Scientist: The target is the bacterial [ribosomal protein bS18]-alanine N-acetyltransferase.

Its sequence is: MGEEISIRLMDIGDIDGVMAVEEDCFPVPWSRGAFVNELQANQFAYYLVAEAGERIIGYCGVWVIIDEAHITNIAVHSDFRRKGIGEALLTAGLELARTFGAKKLTLEVRVSNKAAQRMYEKHGFERGGVRKRYYTDNQEDAQIMWVMME

The starting binder is: QRGKITVEVNKFSENITVDVDVRREGYRFHVRVRIIFRNVPLARVRILIKVRVKGGESKMVILPPRGPEVIVDVTIPAPDPDADFEVFVLIR

This is the structural model for those sequences.
């Protein structure tokens, strides 16, 4: 329960734990096969996990394409929210992207998710355009946000 | 036109067709990406398209598919007539 939180690269053995987080966070989760494919086949993809003891409690996916990166997702199990884990995953994702040569990183966030938007702004993200009806579950707009690395 | 096209399809790859057409018109490249999804659940699918002119500009777009056929047109400045292009299409 009060075990130390660590963040590390995701590997294939983590996927059952990642699926538990995914199913907690999303009404329409990625399949197990989608995560396997990201780890084994996508040359641009890098995934991180957050763990408490032996439990996977969050993950972050990053695509790095030459000089630009994109966060595919940051997910934290609902039992562990509001404990700074999302921010720790973001920070690790930014450092990973910078290490692999990204000069700029982008993401999308629901326009209604003001807490996540404030967290991103705290880390130097600026607001870009708005993608209308981006989220297919409720037709919500996405706020594009970006940060220059270095 | 010399260029590189990289396509990464992370799931249902045999059910997804990606066609990329690149043409130069004056000082621009026009890139059309056509994606066909056959019997693919689309709810969490995202398409990333990055077009880069070596030594020039870069554009990156990310979108959900709205149906089984997606057409994305990207125009990018290419003032150097000898410029190479790179197109990346990633589907997750």
């Amino acid at each position: 329960m009060g075990e130390e939180i660590s963040i590390r690269l995701m590997d294939i053995g983590d996927i059952d734990g990642v699926m538990a987080v995914e199913e907690d966070c999303f009404p329409v989760p990625w399949s197990r096969g989608a995560f396997v494919n990201e780890l084994q086949a996508n040359q641009f993809a890098y995934y991180l996990v957050a763990e408490a003891g032996e439990r996977i409690i969050g993950y972050c996916g990053v695509w790095v394409i030459i000089d630009e990166a994109h966060i595919t997702n940051i997910a934290v199990h609902s039992d562990f929210r509001r404990k700074g884990i999302g921010e720790a995953l973001l920070t690790a994702g930014l450092e990973l992207a910078r290490t692999f040569g990204a000069k700029k990183l982008t993401l999308e966030v629901r326009v209604s998710n003001k807490a996540a938007q404030r967290m991103y702004e705290k880390h130097g993200f600026e607001r870009g355009g708005v993608r209308k009806r981006y989220y297919t579950d409720n037709q919500e707009d996405a706020q594009i946000m970006w940060v220059m690395m270095e | 036109q010399r260029g590189k096209i990289t396509v990464e399809v992370n799931k249902f790859s045999e059910n997804i067709t990606v066609d990329v057409d690149v043409r130069r018109e004056g000082y621009r490249f026009h890139v059309r990406v056509r994606i066909i999804f056959r019997n693919v659940p689309l709810a969490r699918v995202r398409i990333l398209i990055k077009v880069r002119v070596k030594g020039g500009e870069s554009k990156m777009v990310i979108l959900p598919p709205r149906g089984p056929e997606v057409i994305v047109d990207v125009t990018i400045p290419a003032p150097d007539p000898d410029a190479d292009f790179e197109v990346f299409v990633l589907i997750r």

Colleague: All structures and binding outcomes here are computed, not measured.

Scientist: The first mutant makes the replacements Q1S and V61R in the binder. What happens?

Colleague: Neither Q1, in a loop, nor V61, on strand 5, keeps a consistent contact with the target. The mutant is a better predicted binder and becomes the baseline. The new residues make no lasting contact either, and the binder's T6 and E8 stop touching target F44, so the contacts don't explain the gain.

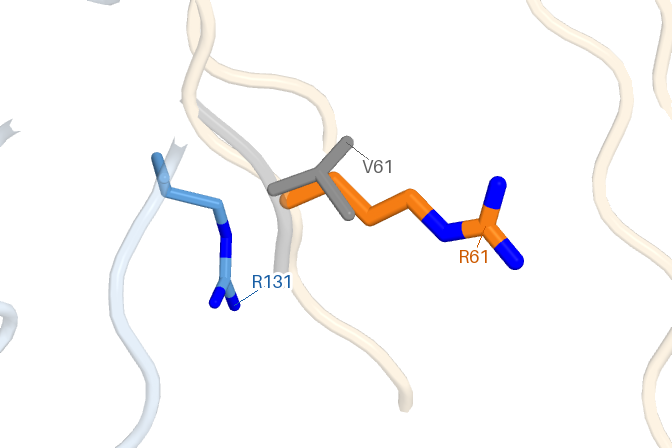
Binder replacement V61R is shown with target R131, with the old side chain gray, the new one orange and the target's residues blue. These views use one predicted model apiece and draw its polar contacts as dashes; a bond that most other predictions lack is treated as absent in the text.

Scientist: What about M60L, also on strand 5?

Colleague: M60 rests against the target's E68. This mutant is a far poorer predicted binder, so the baseline stands. Leucine only grazes target E68 and T106. Its shorter, branched side chain may fit less well than flexible methionine, at least with the rest of the binder as it is.

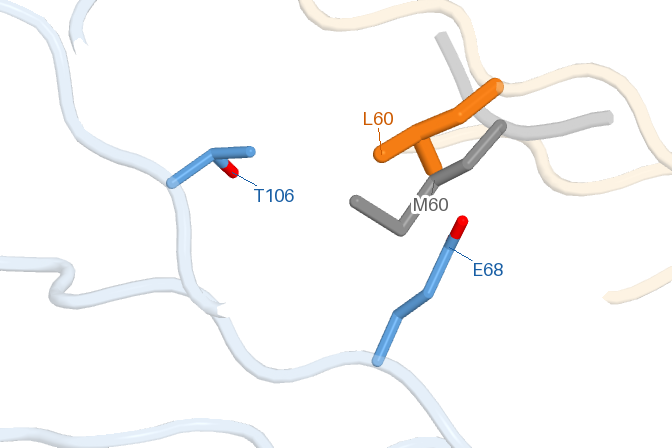
Binder replacement M60L is shown with target E68 and T106.

Scientist: And if M60L comes together with F85L?

Colleague: M60 again starts against target E68, while F85, on strand 7, has no regular partner on the target. The pair gives a better predicted binder, and both replacements join the baseline. L60 still just brushes target E68 and T106, and binder N10 gains a hydrogen bond to target N37. F85L is the only difference from the previous mutant, so it accounts for the reversal, perhaps by changing how the binder's strands settle. Its effect without M60L is unknown.

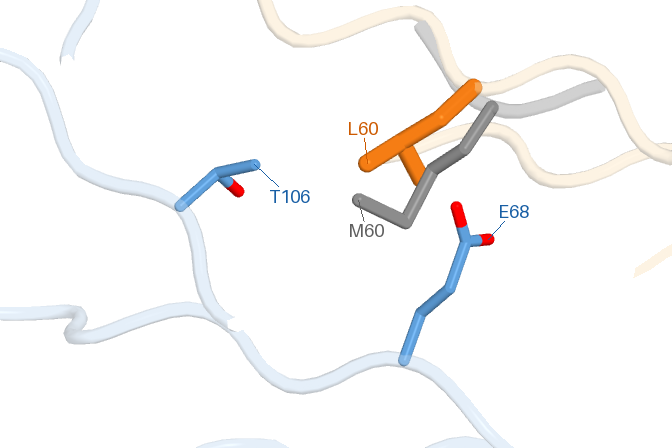
The M60L replacement of this double mutant appears beside target E68 and T106.

Scientist: How does N10D with R92K fare?

Colleague: N10, on strand 1, hydrogen-bonds to the target's N37 and A41 backbone and touches its N42. R92, on strand 7, lies against target W30, W63 and T72 and hydrogen-bonds to the T72 backbone. The result is a much poorer predicted binder, and neither replacement is kept. The mutant cannot be placed reliably on the target, so there are no new contacts to read. Aspartate gives up a hydrogen-bond donor and lysine lacks arginine's flat guanidinium group; either could matter.

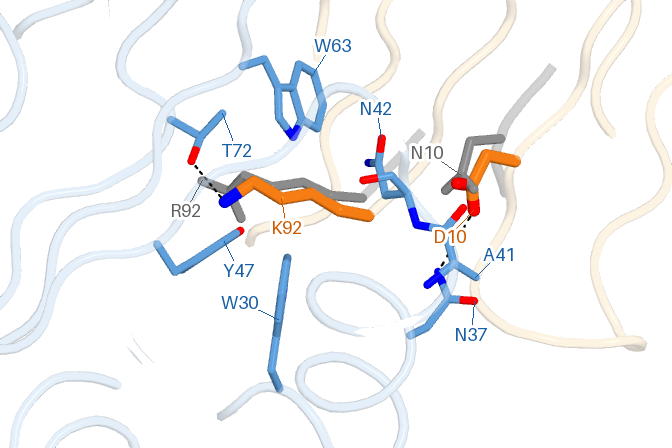
Binder replacements R92K and N10D are shown with target W30, N37, A41, N42, W63 and T72.

Scientist: What does P64Y do?

Colleague: P64 sits in a binder loop against target Y134. Tyrosine makes a far poorer predicted binder, so proline stays. The new ring touches target Y134 and Y135, and binder R92 gains a salt bridge to target E38. However, binder N10 trades its contacts with target N37, A41 and N42 for one with F44. A bulky ring in place of rigid proline may reshape the loop and shift the whole binder.

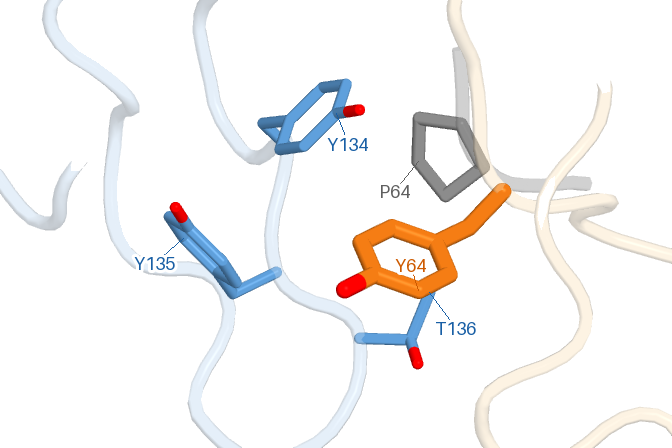
Binder replacement P64Y appears with target Y134, Y135 and T136.

Scientist: Suppose the binder takes E8V and I62R.

Colleague: E8, on strand 1, hydrogen-bonds to target Q43 and touches F44 in the current baseline. I62, on strand 5, leans on target H70. Predicted binding is about the same, and the baseline is unchanged. V8 keeps only the F44 contact. R62 still touches H70, with a salt bridge to target E108 and a backbone hydrogen bond to target R131, but it lies near R131's positive charge. Some contacts elsewhere go, including binder R52's with target I66. Gains and losses may cancel.

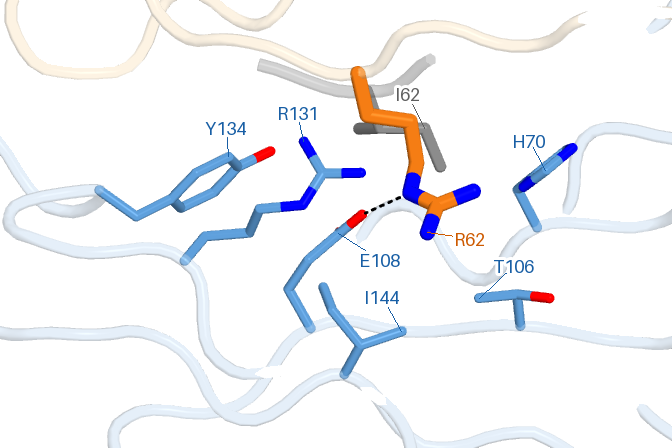
Binder replacement I62R is shown with target residues including H70, E108 and R131.

Scientist: What happens with R52W?

Colleague: R52, on strand 4, lies against target I66. The mutant is a poorer predicted binder and is set aside. Tryptophan touches the same isoleucine, so the contacts offer no explanation. A larger hydrophobic side chain does not automatically help beside a hydrophobic target residue.

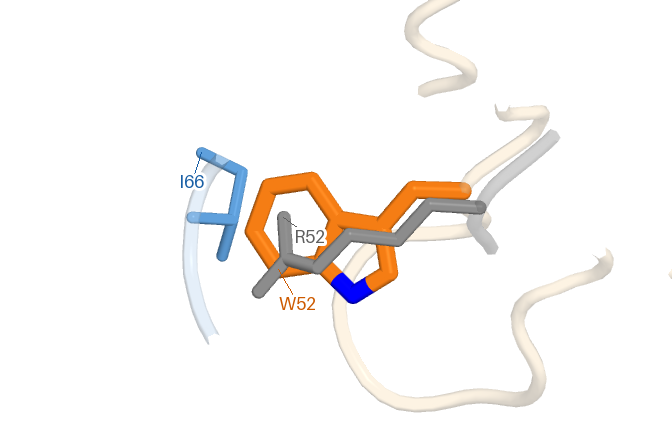
Binder replacement R52W appears beside target I66.

Scientist: And L90V?

Colleague: L90, on strand 7, nestles against the target's F44, W63 and I65. With valine, the design is a much poorer predicted binder, so leucine remains. No trustworthy bound arrangement emerges. Valine is shorter and branches closer to the backbone, so it probably cannot reach far enough into this hydrophobic patch.

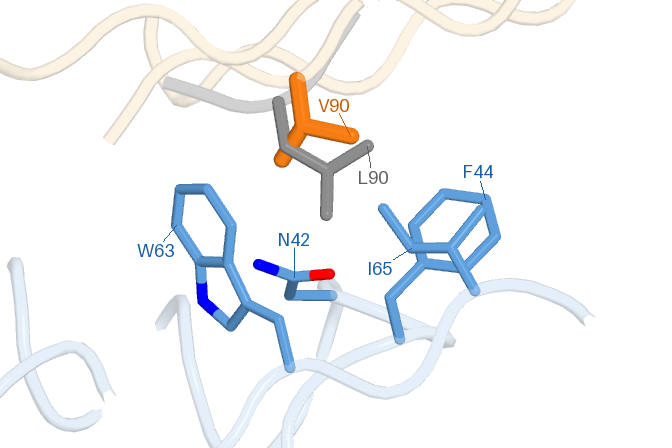
Binder replacement L90V is shown with target N42, F44, W63 and I65.

Scientist: How about E8Y?

Colleague: E8 has its hydrogen bond to target Q43 and its contact with F44. This one is a better predicted binder, and Y8 enters the baseline. Tyrosine drops the hydrogen bond but stays against F44. Binder R46 gains a hydrogen bond to the target's Y134 backbone, and binder I62 now touches target R131 and Y134. An aromatic ring plausibly covers F44 better than glutamate does. Valine offered less surface there, though its effect was mixed with that of I62R.

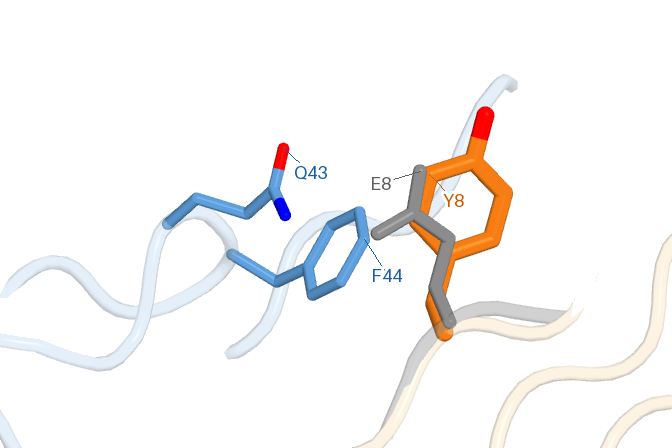
Binder replacement E8Y appears with target Q43 and F44.

Scientist: What comes of K11N with R92T?

Colleague: K11, in a loop, only skims target N37. R92 lies along target W30, W63 and T72, hydrogen-bonded to the T72 backbone. Together the replacements make a poorer predicted binder and are dropped. N11 has no persistent contact, and T92 keeps the tryptophans but loses T72, which binder R46 picks up. Binder N10 also loses its hydrogen bonds to target N37 and A41. Threonine may be too small, or N11 may disturb its neighbour; this mutant cannot separate the two.

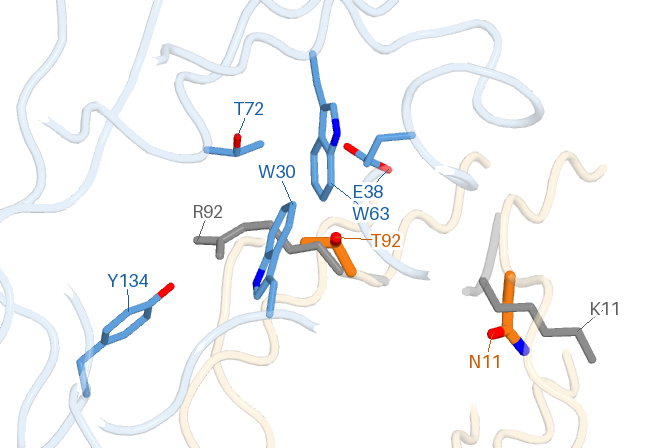
Binder replacements R92T and K11N are shown with target W30, E38, W63, T72 and Y134.

Scientist: What about N10E alone?

Colleague: N10 hydrogen-bonds to the target's N37 and A41 backbone and rests against its N42. The mutant is a poorer predicted binder, so asparagine stays. Glutamate touches target N42 and F44 and bonds to Q43, abandoning the original hydrogen bonds, while binder I62 loses its hold on target R131. A longer, charged side chain that cannot donate a hydrogen bond seems ill suited here.

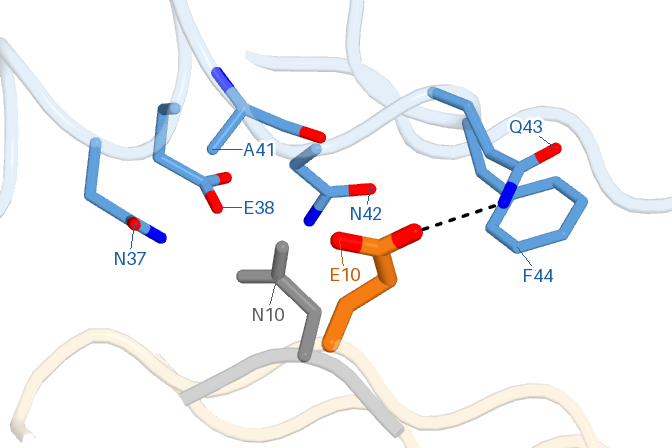
Binder replacement N10E appears with target N37, E38, A41, N42, Q43 and F44.

Scientist: And L48V combined with R66V?

Colleague: L48, on strand 4, contacts target W63, I65 and H70. R66, in a loop, hydrogen-bonds to the backbone of target K132 and R133 and lies against R133. This is a far poorer predicted binder, and the baseline holds. V48 no longer reaches I65, V66 has no stable contact, and binder A43 loses a backbone hydrogen bond to target T136. Either shortened side chain could be responsible, or both.

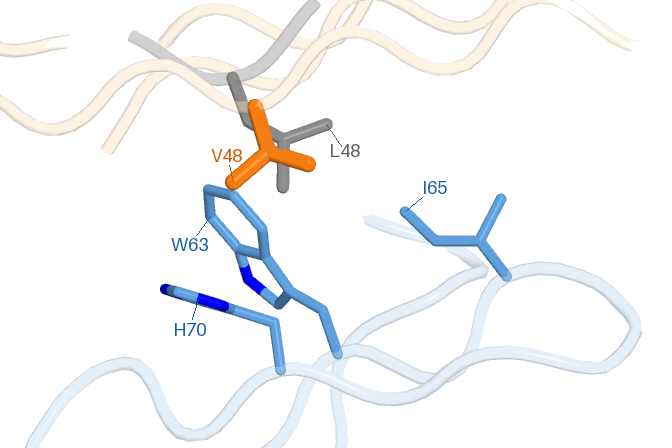
Binder replacement L48V is shown with target W63, I65 and H70.

Scientist: What does R92L give?

Colleague: R92 still meets target W30, W63 and T72, with its hydrogen bond to the T72 backbone. Leucine yields a better predicted binder and is carried into the baseline. It loses the hydrogen bond but touches the same residues, plus target E38. Binder R46 shifts its hydrogen bonds from target Y134 to H70 and the I71 backbone, and binder R44 gains a backbone hydrogen bond to target W30. This suggests that nonpolar bulk against the tryptophans matters more than positive charge, though the rearrangement may contribute too.

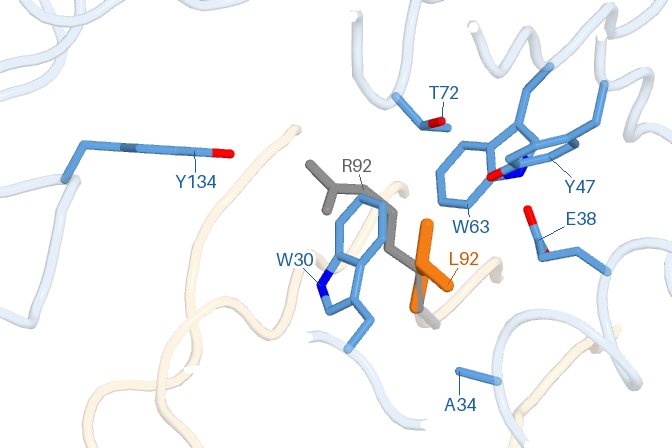
Binder replacement R92L appears with target residues including W30, E38, W63 and T72.

Scientist: How do R66E and L90W fare together?

Colleague: R66 holds the backbone of target K132 and R133, and L90 sits against target F44, W63 and I65. The mutant is a much poorer predicted binder and is discarded. E66 makes no sustained contact. W90 keeps F44 and W63 and hydrogen-bonds to target N42, but loses I65. Binder Y8 also comes off target F44, and binder L48 off target H70. Tryptophan may crowd the patch, and glutamate cannot donate arginine's hydrogen bonds, so neither can be singled out.

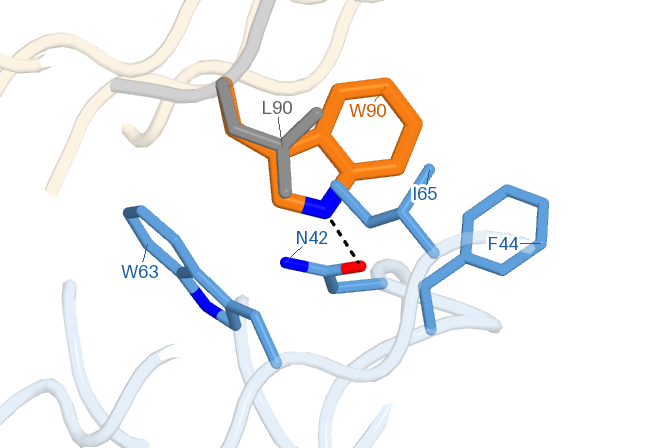
Binder replacement L90W is shown with target N42, F44, W63 and I65.

Scientist: What about K11V and K59V?

Colleague: K11 has a glancing contact with target N37, and K59, on strand 5, has none that persists. The mutant is a comparable predicted binder, so the baseline keeps both lysines. V11 makes a backbone hydrogen bond to N37, and V59 remains unengaged. Neither lysine side chain appears essential.

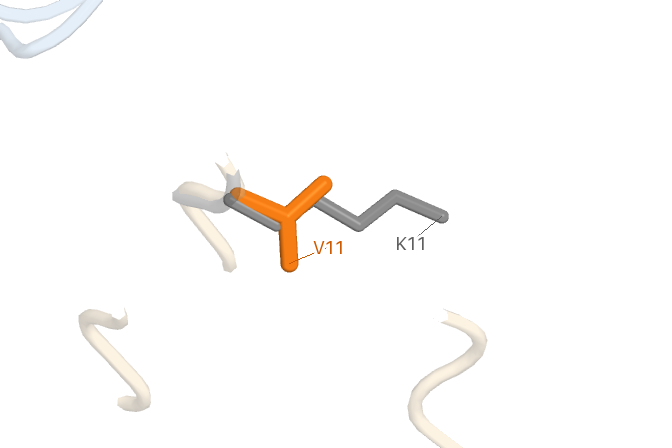
Binder replacement K11V is shown, with no target residue near enough to draw.

Scientist: And N10S?

Colleague: N10 has its hydrogen bonds to the target's N37 and A41 backbone, along with its N42 contact. Predicted binding is essentially unchanged, and asparagine is retained. Serine preserves the N37 bond and N42 contact but not the A41 bond, while binder L92 gains contact with target A34. Given the glutamate result, a compact, neutral side chain that bonds to N37 may be enough.

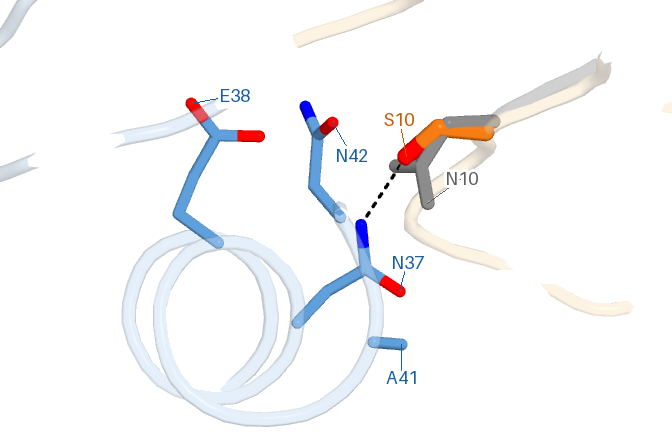
Binder replacement N10S appears with target N37, E38, A41 and N42.

Scientist: What happens with R66V and L92R?

Colleague: R66 bonds to the backbone of target K132 and R133, and L92 touches target W30, E38, W63 and T72. This makes a poorer predicted binder, and neither replacement is adopted. V66 loses its grip on the target. R92 regains the T72 backbone bond, while binder R46 returns from target H70 and I71 to Y134. Undoing the favorable R92L could explain the decline, so the cost of R66V itself remains uncertain.

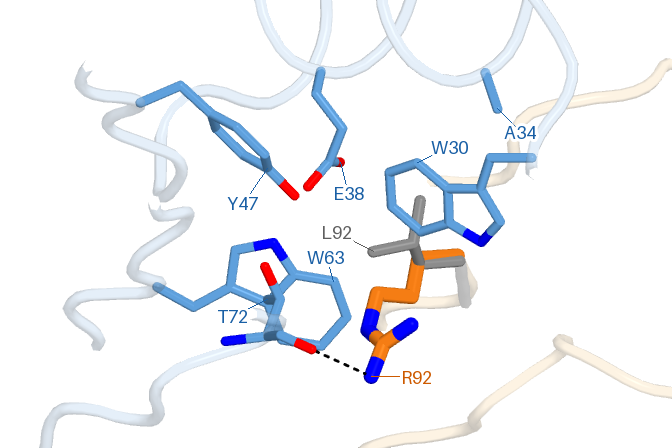
Binder replacement L92R is shown with target W30, A34, E38, Y47, W63 and T72.

Scientist: And L90K?

Colleague: L90 occupies the patch formed by target F44, W63 and I65. Lysine there gives a far poorer predicted binder, and the baseline stays. It forms a salt bridge with target E38 and touches N42 and W63, but leaves F44 and I65. Binder Y8 and L48 also lose target F44 and H70, respectively. The salt bridge apparently cannot repay the lost hydrophobic fit.

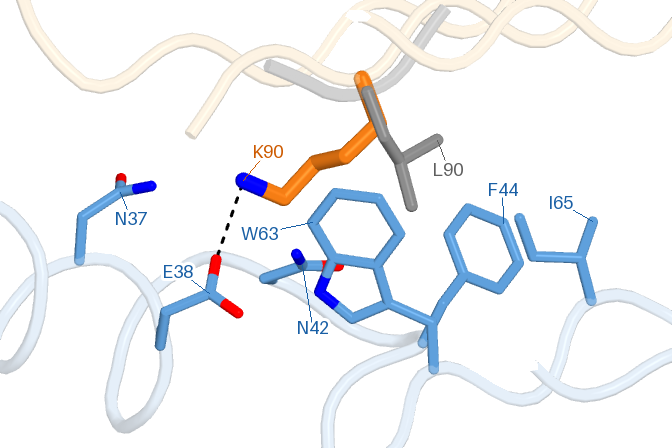
Binder replacement L90K appears with target N37, E38, N42, F44, W63 and I65.

Scientist: Which design comes out best overall?

Colleague: The baseline carrying Q1S, E8Y, M60L, V61R, F85L and R92L. It is a far better predicted binder than the start, and its interface is modelled with confidence.

Its sequence is: SRGKITVYVNKFSENITVDVDVRREGYRFHVRVRIIFRNVPLARVRILIKVRVKGGESKLRILPPRGPEVIVDVTIPAPDPDADLEVFVLIL

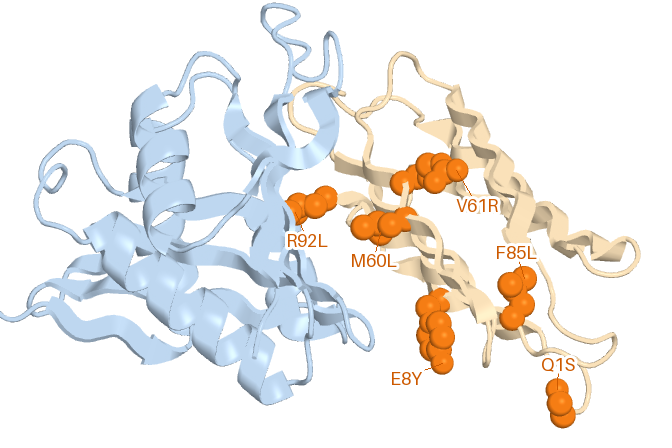
The whole final complex shows the target in pale blue and the binder in pale orange, with side chains that differ from the start as orange spheres.

Scientist: So what does this target want from a binder?

Colleague: The predictions favor a closely fitted hydrophobic centre, with binder L48, F88, L90 and L92 covering the target's W30, F44, W63 and I65. Position 90 prefers leucine to shorter valine or charged lysine, and position 92 prefers leucine to arginine. Alongside, they favor tyrosine at position 8 against target F44, neutral asparagine or serine at 10 bonding to target N37, and proline over tyrosine at 64 against target Y134.

Around that centre, the binder's basic residues meet acidic side chains and exposed backbone. R44 pairs with target E22, R46 with target E108, and K50 with target D67 and E68, while R66 holds the target's K132 and R133 backbone. No mutant isolates these, so their value is inferred from the modelled contacts.

The predictions argue against glutamate at binder position 10, tryptophan at 52, leucine at 60 without F85L, and giving up hydrophobic fit for a salt bridge. They also favor some replacements that make no direct contact, so each change is best judged in the context of the whole binder.